The target is protein-L-isoaspartate O-methyltransferase from Methanocella arvoryzae: MDRVPREEFVPEDVRPDAYYDTPLPIGHNQTISAPSMVAIMCQALDIREGNKVLEIGTGLGYHAAVMAVLAGASGVVYTVERIPELADMARSVLSRLGFDNVKVFLRDGTEGLPDFAPYDRISVAAAAPDVPQPLVDQLKDPGRLVIPVGRYFQQLMLVEKKGGQIITTDKGGVAFVPLLGKYGFKGY

The starting binder is a nanobody of 123 residues: QLQLQESGPGLVKPSETLSLTCTVSGGSSILRAGVWGWIRQPPGKGLEWIGHILAGESTNYNPSLENRVTISVDTSKNQFSLKLSSVTAADTAVYYCARLPQYGVNPLEGAVRGQGTLVTVSS

Backbone model:
């Protein structure tokens, strides 16, 4: 985590609070998760050097940058954001800080990113009503996907694809913003 | 230490709006950060999550209540509030404001809560 300066991924008025272990506002009804939450999700994913990683919900790019460090120079993080202003800000911060292996796309993330599928790891930074089937379809075998599931009390779910089987593990209760889109919550 | 104090009327008439305020002080009392919510306990029953607001930006409400609930934040007063419209006797409960964890085995059990305030819905 020390290699990713969290204060660069929050709005200027939020910077004094950047290192509190708490979710913070980033505008547009979106948040950056607590550092401990990011660490828990990365640990569940077991990101390895050279991995191709998909993130749904770029925000300002902090979580993507952390995963990019874990995937190393030989790996790549594709991250999808539906909100144009956040995508532009994320591209700017990631470029300025030299995270060249993070690629930001403006899309409905609930459909995944088929263009570069399949992925070794998929990380979803917003809560969905169920695991979106396109994300499962785009996950390599073997592969891992982590996603908050539920509208109200949300559970962090680890989805593993291994030997043609899908194994789902409940990792505990969480609080995330809703994932909006075709395979997410209503409104798209 | 983080302190949360509920305030508001203890008696509300049926069909009216229940309105409570939580005043936050001490410790990590920054309302623009973290998860802040409302929980209630009807007489003789367990705790029921009403809803929360995540980092001042995103609200989540219990589906059984979502059409009647509004949670809002006033950062200038370091307060957040609950409005529950169209109340009935079923809404009689002890109401707690709380800071909720983002991650945990059971967020309701991991909450830092106020002392609670009884609200009775009665003619």
């Amino acid at each position: 985590m020390d290699r990713v300066p969290r204060e660069e991924f929050v709005p200027e008025d939020v910077r004094p609070d950047a290192y509190y272990d708490t979710p913070l506002p980033i505008g547009h009804n979106q948040t950056i998760s607590a550092p401990s939450m990011v660490a828990i999700m990365c640990q569940a994913l077991d990101i390895r050097e050279g991995n191709k990683v998909l993130e749904i919900g770029t925000g300002l790019g902090y979580h993507a940058a952390v995963m990019a460090v874990l995937a190393g120079a030989s790996g790549v993080v594709y991250t999808v954001e539906r909100i144009p202003e956040l995508a532009d800000m994320a591209r700017s911060v990631l470029s300025r800080l030299g995270f060249d292996n993070v690629k930001v796309f403006l899309r409905d993330g609930t459909e995944g990113l088929p263009d570069f599928a399949p992925y070794d790891r998929i990380s979803v930074a917003a809560a969905a009503p169920d695991v979106p089937q396109p994300l499962v379809d785009q996950l390599k075998d073997p592969g891992r996907l982590v996603i908050p599931v539920g509208r109200y009390f949300q559970q962090l779910m680890l989805v593993e694809k291994k030997g043609g089987q899908i194994i789902t593990t409940d990792k505990g209760g969480v609080a995330f913003v809703p994932l909006l889109g075709k395979y997410g919550f209503k409104g798209y | 230490q983080l302190q949360l104090q509920e305030s508001g009327p203890g008696l509300v008439k049926p069909s009216e709006t229940l309105s409570l305020t939580c005043t936050v002080s001490g410790g990590s009392s920054i309302l623009r950060a973290g998860v802040w919510g409302w929980i209630r306990q009807p007489p003789g029953k367990g705790l029921e999550w009403i809803g929360h607001i995540l980092a001042g930006e995103s609200t989540n409400y219990n589906p059984s209540l979502e059409n009647r609930v509004t949670i809002s934040v006033d950062t200038s007063k370091n307060q957040f509030s609950l409005k529950l419209s169209s109340v009935t006797a079923a809404d009689t409960a002890v109401y707690y404001c709380a800071r909720l964890p983002q991650y945990g085995v059971n967020p309701l059990e991991g909450a830092v809560r106020g002392q609670g305030t009884l609200v009775t819905v009665s003619s």

Residues are numbered sequentially along each chain, not by an antibody scheme. Every structure and effect described here comes from computational prediction, and none is measured.

The site is made mostly of target loops. The binder's CDR1 meets the stretch from target Tyr20 to Pro23, while CDR2 lies against target Pro23 to Pro25, Phe176 and Val177. In CDR3, Gln102, Tyr103 and Gly104 hydrogen-bond to the target backbone between Lys171 and Ala175. Framework residues cover the target's aromatic pair, Tyr152 and Phe153.

On a first look, the CDR3 substitution N106Y is predicted to help binding. Asn106 has no stable contact, whereas the tyrosine rests against target Phe153 and Gly173 and hydrogen-bonds to the backbone of target Tyr152. The broad ring probably covers surface that the short amide cannot reach. Elsewhere, binder Asn60 gains a bond to the same Tyr152 backbone and binder Leu54 loses touch with target Thr31. This mutant becomes the current lead.

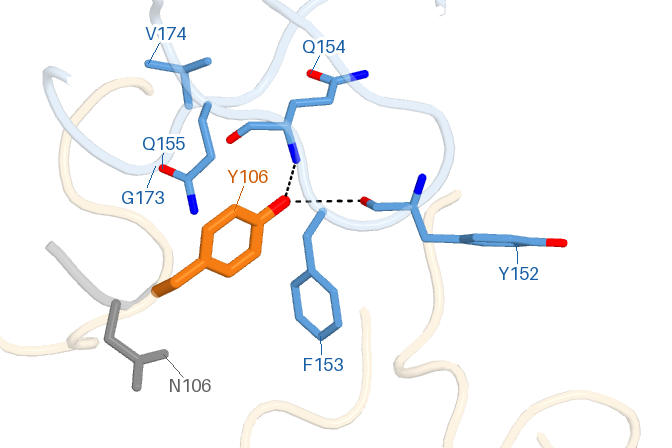
N106Y near target Tyr152, Phe153 and Gly173, with the old side chain in gray, the new one in orange and target residues in blue. Here and below, any dashes link polar atoms that lie close in one sampled model; only those that persist from model to model count as bonds in the text.

As far as modelled binding goes, S28K is neutral. Ser28 in CDR1 only grazes target Tyr20, and the longer lysine lies against it. The added contact brings no evident benefit, so the lead keeps serine.

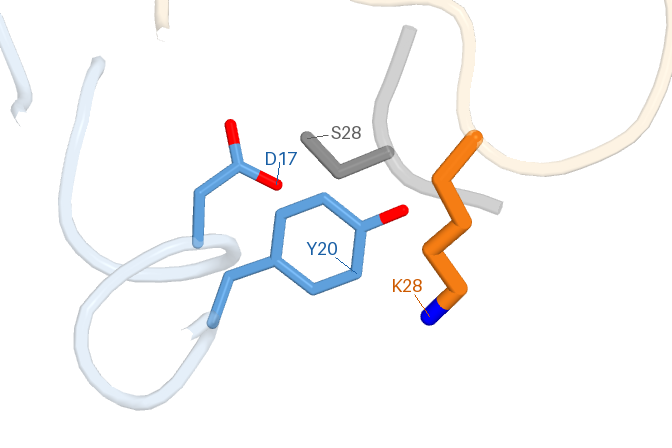
S28K beside target Asp17 and Tyr20.

In the predictions, Y103E appears to compromise binding. Tyr103 in CDR3 nestles among target Met37, Ile40, Lys171 and Val174 and bonds to the Lys171 backbone. Glutamate keeps only the Ile40 contact and adds a hydrogen bond to target Ser36. A carboxylate is likely a poor replacement for a ring in this largely nonpolar patch, and tyrosine stays.

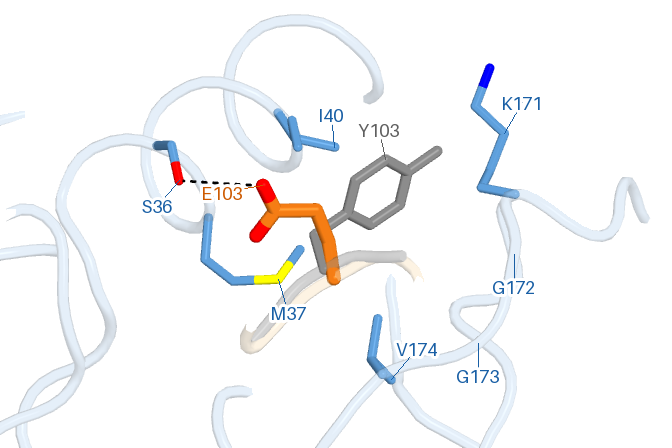
Y103E among target Ser36, Met37, Ile40, Lys171 and Val174.

Judged against the current lead, R99Q confers no change in predicted binding. Arg99 in CDR3 brushes target Thr22, and glutamine makes no lasting contact, while binder Leu54 regains target Thr31. The arginine seems to contribute little here, and the substitution is not carried forward.

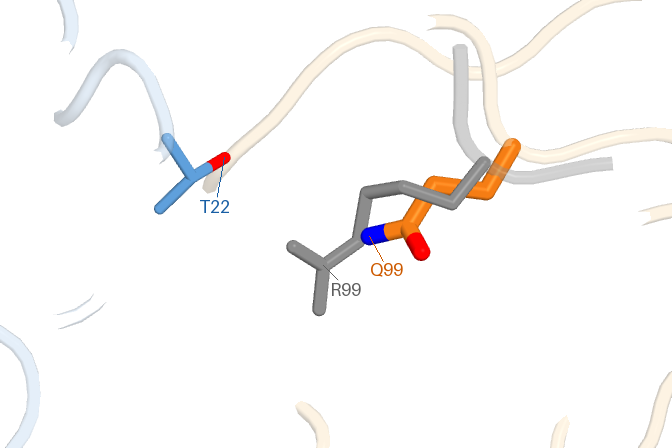
R99Q with target Thr22.

Y61F seems binding-neutral in the model. Both rings at this CDR2 position make only glancing contact with target Tyr152, which suggests that the binder's hydroxyl does little for the interface. The lead is unchanged.

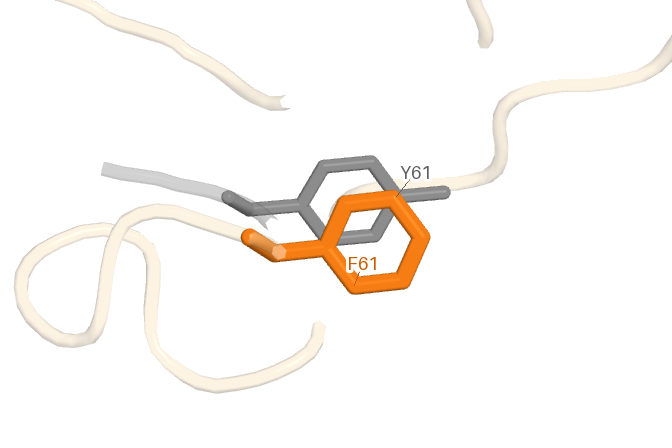
Y61F, with no target residue close enough to be drawn.

For predicted binding, G104I is neutral. Gly104 in CDR3 pairs its backbone with that of target Gly173, and isoleucine preserves the hydrogen bond, while binder Val105 picks up contact with target Ala175. A main-chain interaction can survive a new side chain if there is room, as there appears to be here. Glycine is retained.

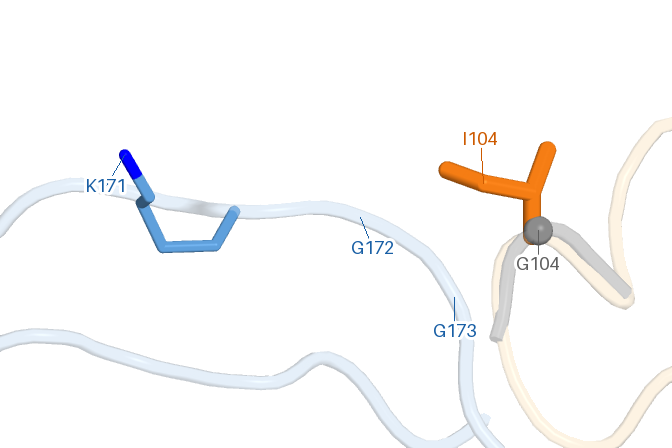
G104I alongside target Lys171, Gly172 and Gly173.

By the computed comparison, I30N appears to boost binding. In the current lead, Ile30 of CDR1 presses against target Asp17, placing a hydrocarbon beside an acidic residue. Asparagine is similar in size but hydrogen-bonds to Asp17, and that better polar match is the likely reason for the gain. The mutant becomes the current lead, carrying N106Y and I30N.

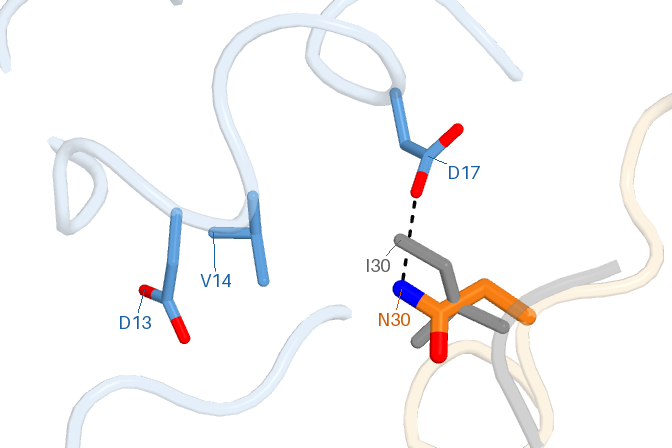
I30N near target Asp13, Val14 and Asp17.

Set against this lead, R32V leaves expected binding unchanged. Arg32 in CDR1 just reaches target Pro25, and valine settles against it more fully. A nonpolar side chain is a reasonable partner for proline, but the exchange brings no net advantage and is set aside.

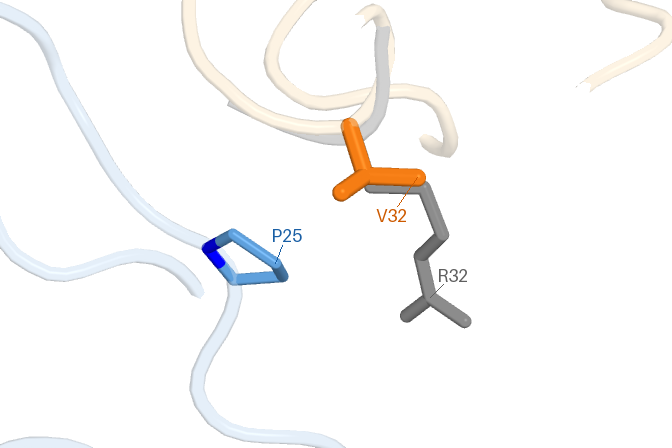
R32V next to target Pro25.

A quick assessment of Y106R predicts that it hurts binding. The CDR3 tyrosine lies on target Phe153 and Gly173, whereas arginine finds no consistent partner. As with the original asparagine, leaving this surface uncovered seems to be the cost. The lead keeps Tyr106.

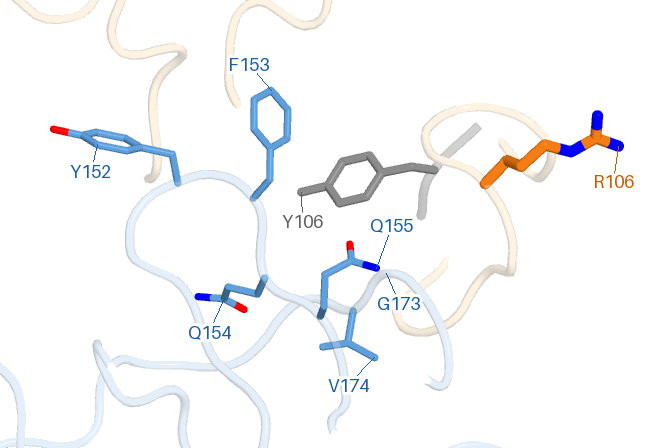
Y106R with target Tyr152, Phe153 and Gly173.

Where computed binding is concerned, S28Y is neutral. Ser28 now sits against target Tyr20. Tyrosine keeps that contact and also touches and hydrogen-bonds to target Asp17, while binder Arg99 gains a bond to target Thr22. As with lysine, more contact from this CDR1 position does not make a better design, so serine remains.

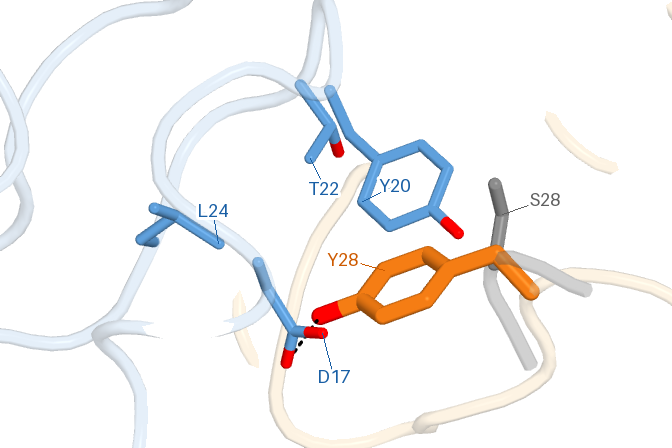
S28Y near target Asp17, Tyr20 and Thr22.

According to the model, A33G appears neutral for binding. Either residue at this CDR1 position skims the target from Thr22 to Pro25. In the binder's CDR2, Ala55 gains contact with target Leu24 and Glu57 with target Pro25, without changing the overall standing. The methyl group looks dispensable, but its removal is not adopted.

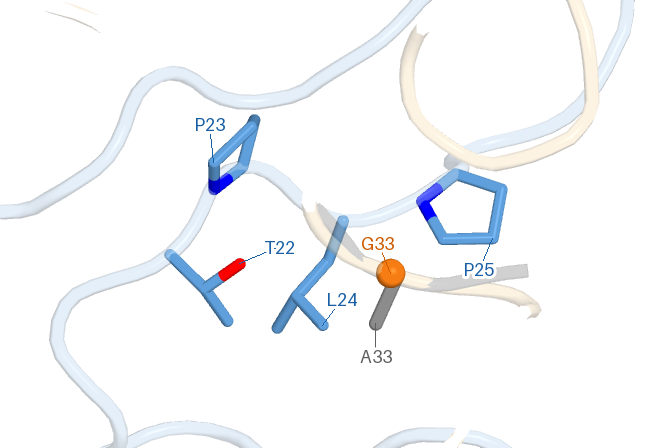
A33G along target Thr22, Pro23, Leu24 and Pro25.

Relative to the current lead, P107D confers greatly improved predicted binding. Neither proline nor aspartate at this CDR3 position holds a steady contact with the target, so the contacts do not explain the result. Releasing proline's backbone constraint might help the loop around binder Tyr106 settle, or the new charge might matter, but both ideas are conjecture. P107D joins N106Y and I30N in the current lead.

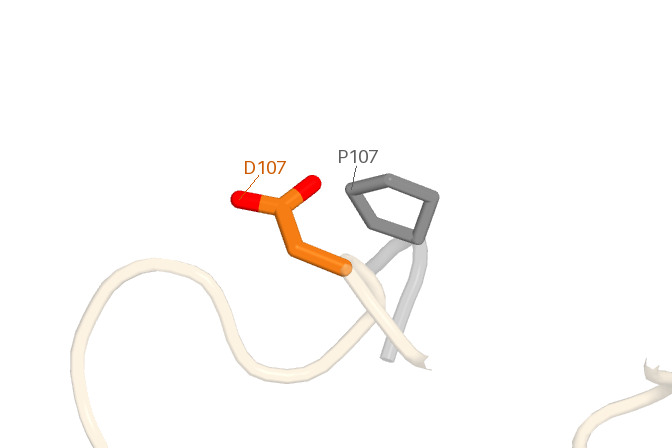
P107D, with no target residue near enough to be shown.

H52Y seems to hurt binding in the prediction. His52 in CDR2 sits against target Ala175, and so does tyrosine. Around it, binder Val105 shifts from target Gly173 to Ala175, and binder Ala55 and Asn60 come to rest on target Pro25 and Tyr152, respectively. The larger ring may disturb a close fit, though the contacts show no clear cause. Histidine stays.

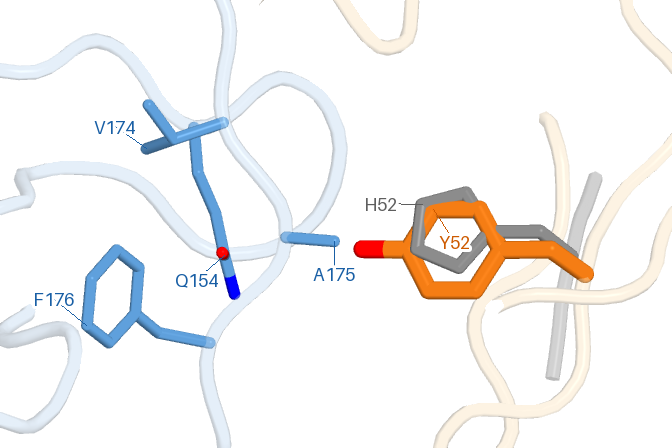
H52Y near target Gln154, Val174, Ala175 and Phe176.

In terms of modelled binding, R32M is neutral. In this lead, Arg32 forms a salt bridge with target Asp13 and leans on target Pro25. Methionine gives up the bridge and only grazes the proline. The ion pair therefore seems to add little, as is common for those exposed to water, and the lead stands.

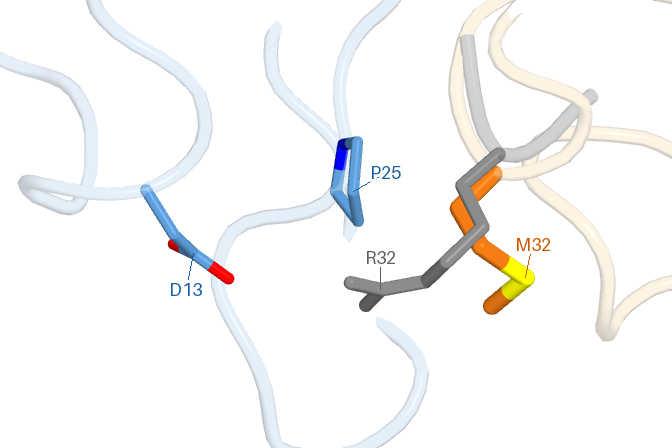
R32M with target Asp13 and Pro25.

As computed, S58F appears to have no effect on binding. Ser58 in CDR2 lies at the fringe of target Phe176, Val177 and Pro178, while phenylalanine makes fuller contact with target Asn29, Val177 and Pro178. The contacts leave open why the extra coverage earns nothing, and it is not kept.

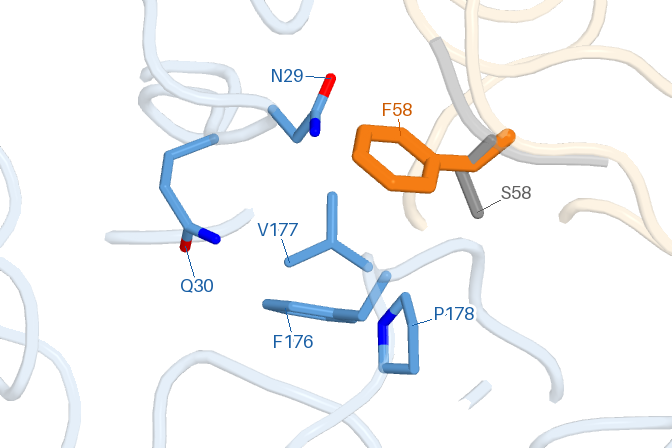
S58F beside target Asn29, Phe176, Val177 and Pro178.

Compared with the current lead, H52V confers sharply diminished predicted binding. The shorter valine loses the histidine's contact with target Ala175. Binder Asn60 also loses its hydrogen bond to the backbone of target Tyr152, and binder Tyr106 moves its bond from the backbone of target Gln154 to that of Tyr152. Since both a larger ring and a smaller branched residue fare worse, this CDR2 position probably depends on histidine's particular size and shape. His52 is retained.

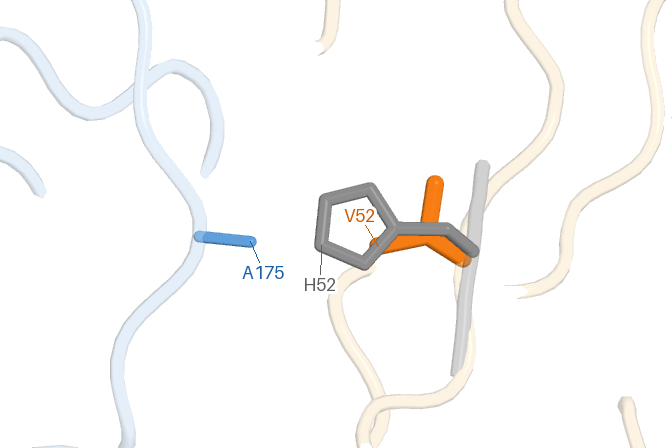
H52V next to target Ala175.

Tried again with Asn30 and Asp107 in the binder, Y106R is predicted to hurt binding. This time arginine preserves the tyrosine's contact with target Phe153 and its bond to the target Gln154 backbone, and adds a bond to target Gln155. However, it loses target Gly173, as does binder Val105, which moves onto target Ala175. Both arginine mutants give up Gly173, suggesting that the ring's fit matters more than an added polar bond. Tyr106 stays.

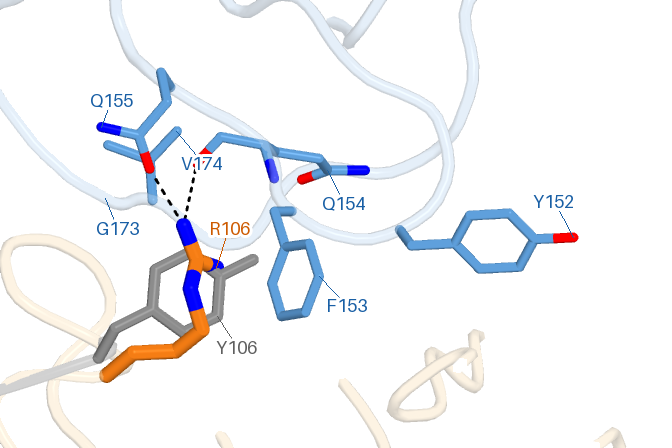
Y106R among target Phe153, Gln154, Gln155 and Gly173.

As far as expected binding goes, R32F is neutral. Phenylalanine keeps the arginine's contact with target Pro25 but cannot form its salt bridge to target Asp13. Meanwhile, binder Leu54 touches target Thr31 and binder Glu57 hydrogen-bonds to target Asn29. Together with valine and methionine, this marks the CDR1 position as tolerant, and the lead keeps arginine.

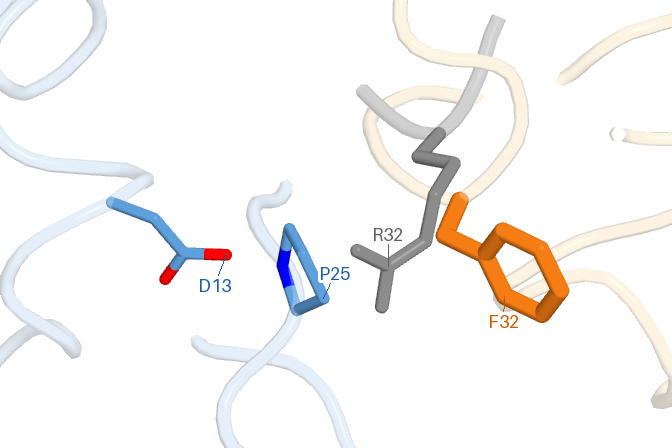
R32F beside target Asp13 and Pro25.

The best design overall carries I30N, N106Y and P107D: QLQLQESGPGLVKPSETLSLTCTVSGGSSNLRAGVWGWIRQPPGKGLEWIGHILAGESTNYNPSLENRVTISVDTSKNQFSLKLSSVTAADTAVYYCARLPQYGVYDLEGAVRGQGTLVTVSS

Its predicted binding is far better than that of the starting nanobody, and its interface is modelled with confidence.

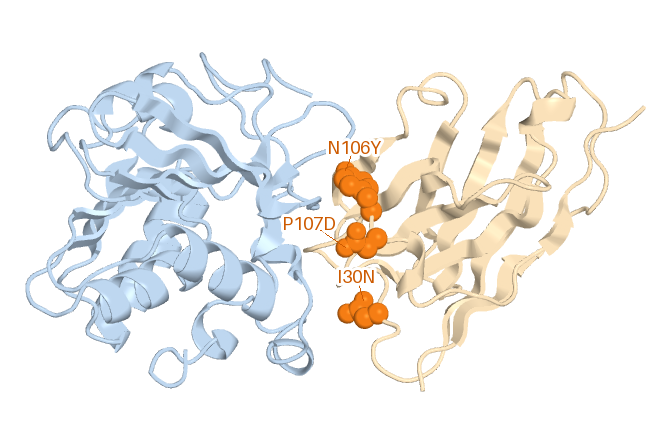
The whole final complex, with the target in pale blue, the binder in pale orange and the side chains from I30N, N106Y and P107D as orange spheres.

Against this target, the predictions favor a CDR3 that hydrogen-bonds along the target backbone from Lys171 to Ala175, with an aromatic residue on either side. Binder Tyr103 covers the patch around target Met37, Ile40 and Val174, and binder Tyr106 covers target Phe153 and Gly173. Binder Gln102 bonds to target Ser33 and the backbones of Ala34 and Ala175, so it looks worth preserving, although no mutant tests it. The same holds for the framework contacts with target Tyr152 and Phe153.

The models also prefer histidine at binder position 52 against target Ala175, and a hydrogen-bonding asparagine at position 30 facing target Asp17. They strongly prefer aspartate to proline at position 107, for reasons that remain unclear. Binder positions 28, 32, 33, 58, 61, 99 and 104 accept the substitutions tried without predicted gain, even where contact increases. The changes to avoid are charged replacements for the tyrosines, namely glutamate at 103 and arginine at 106, and replacing His52 with tyrosine or, above all, valine.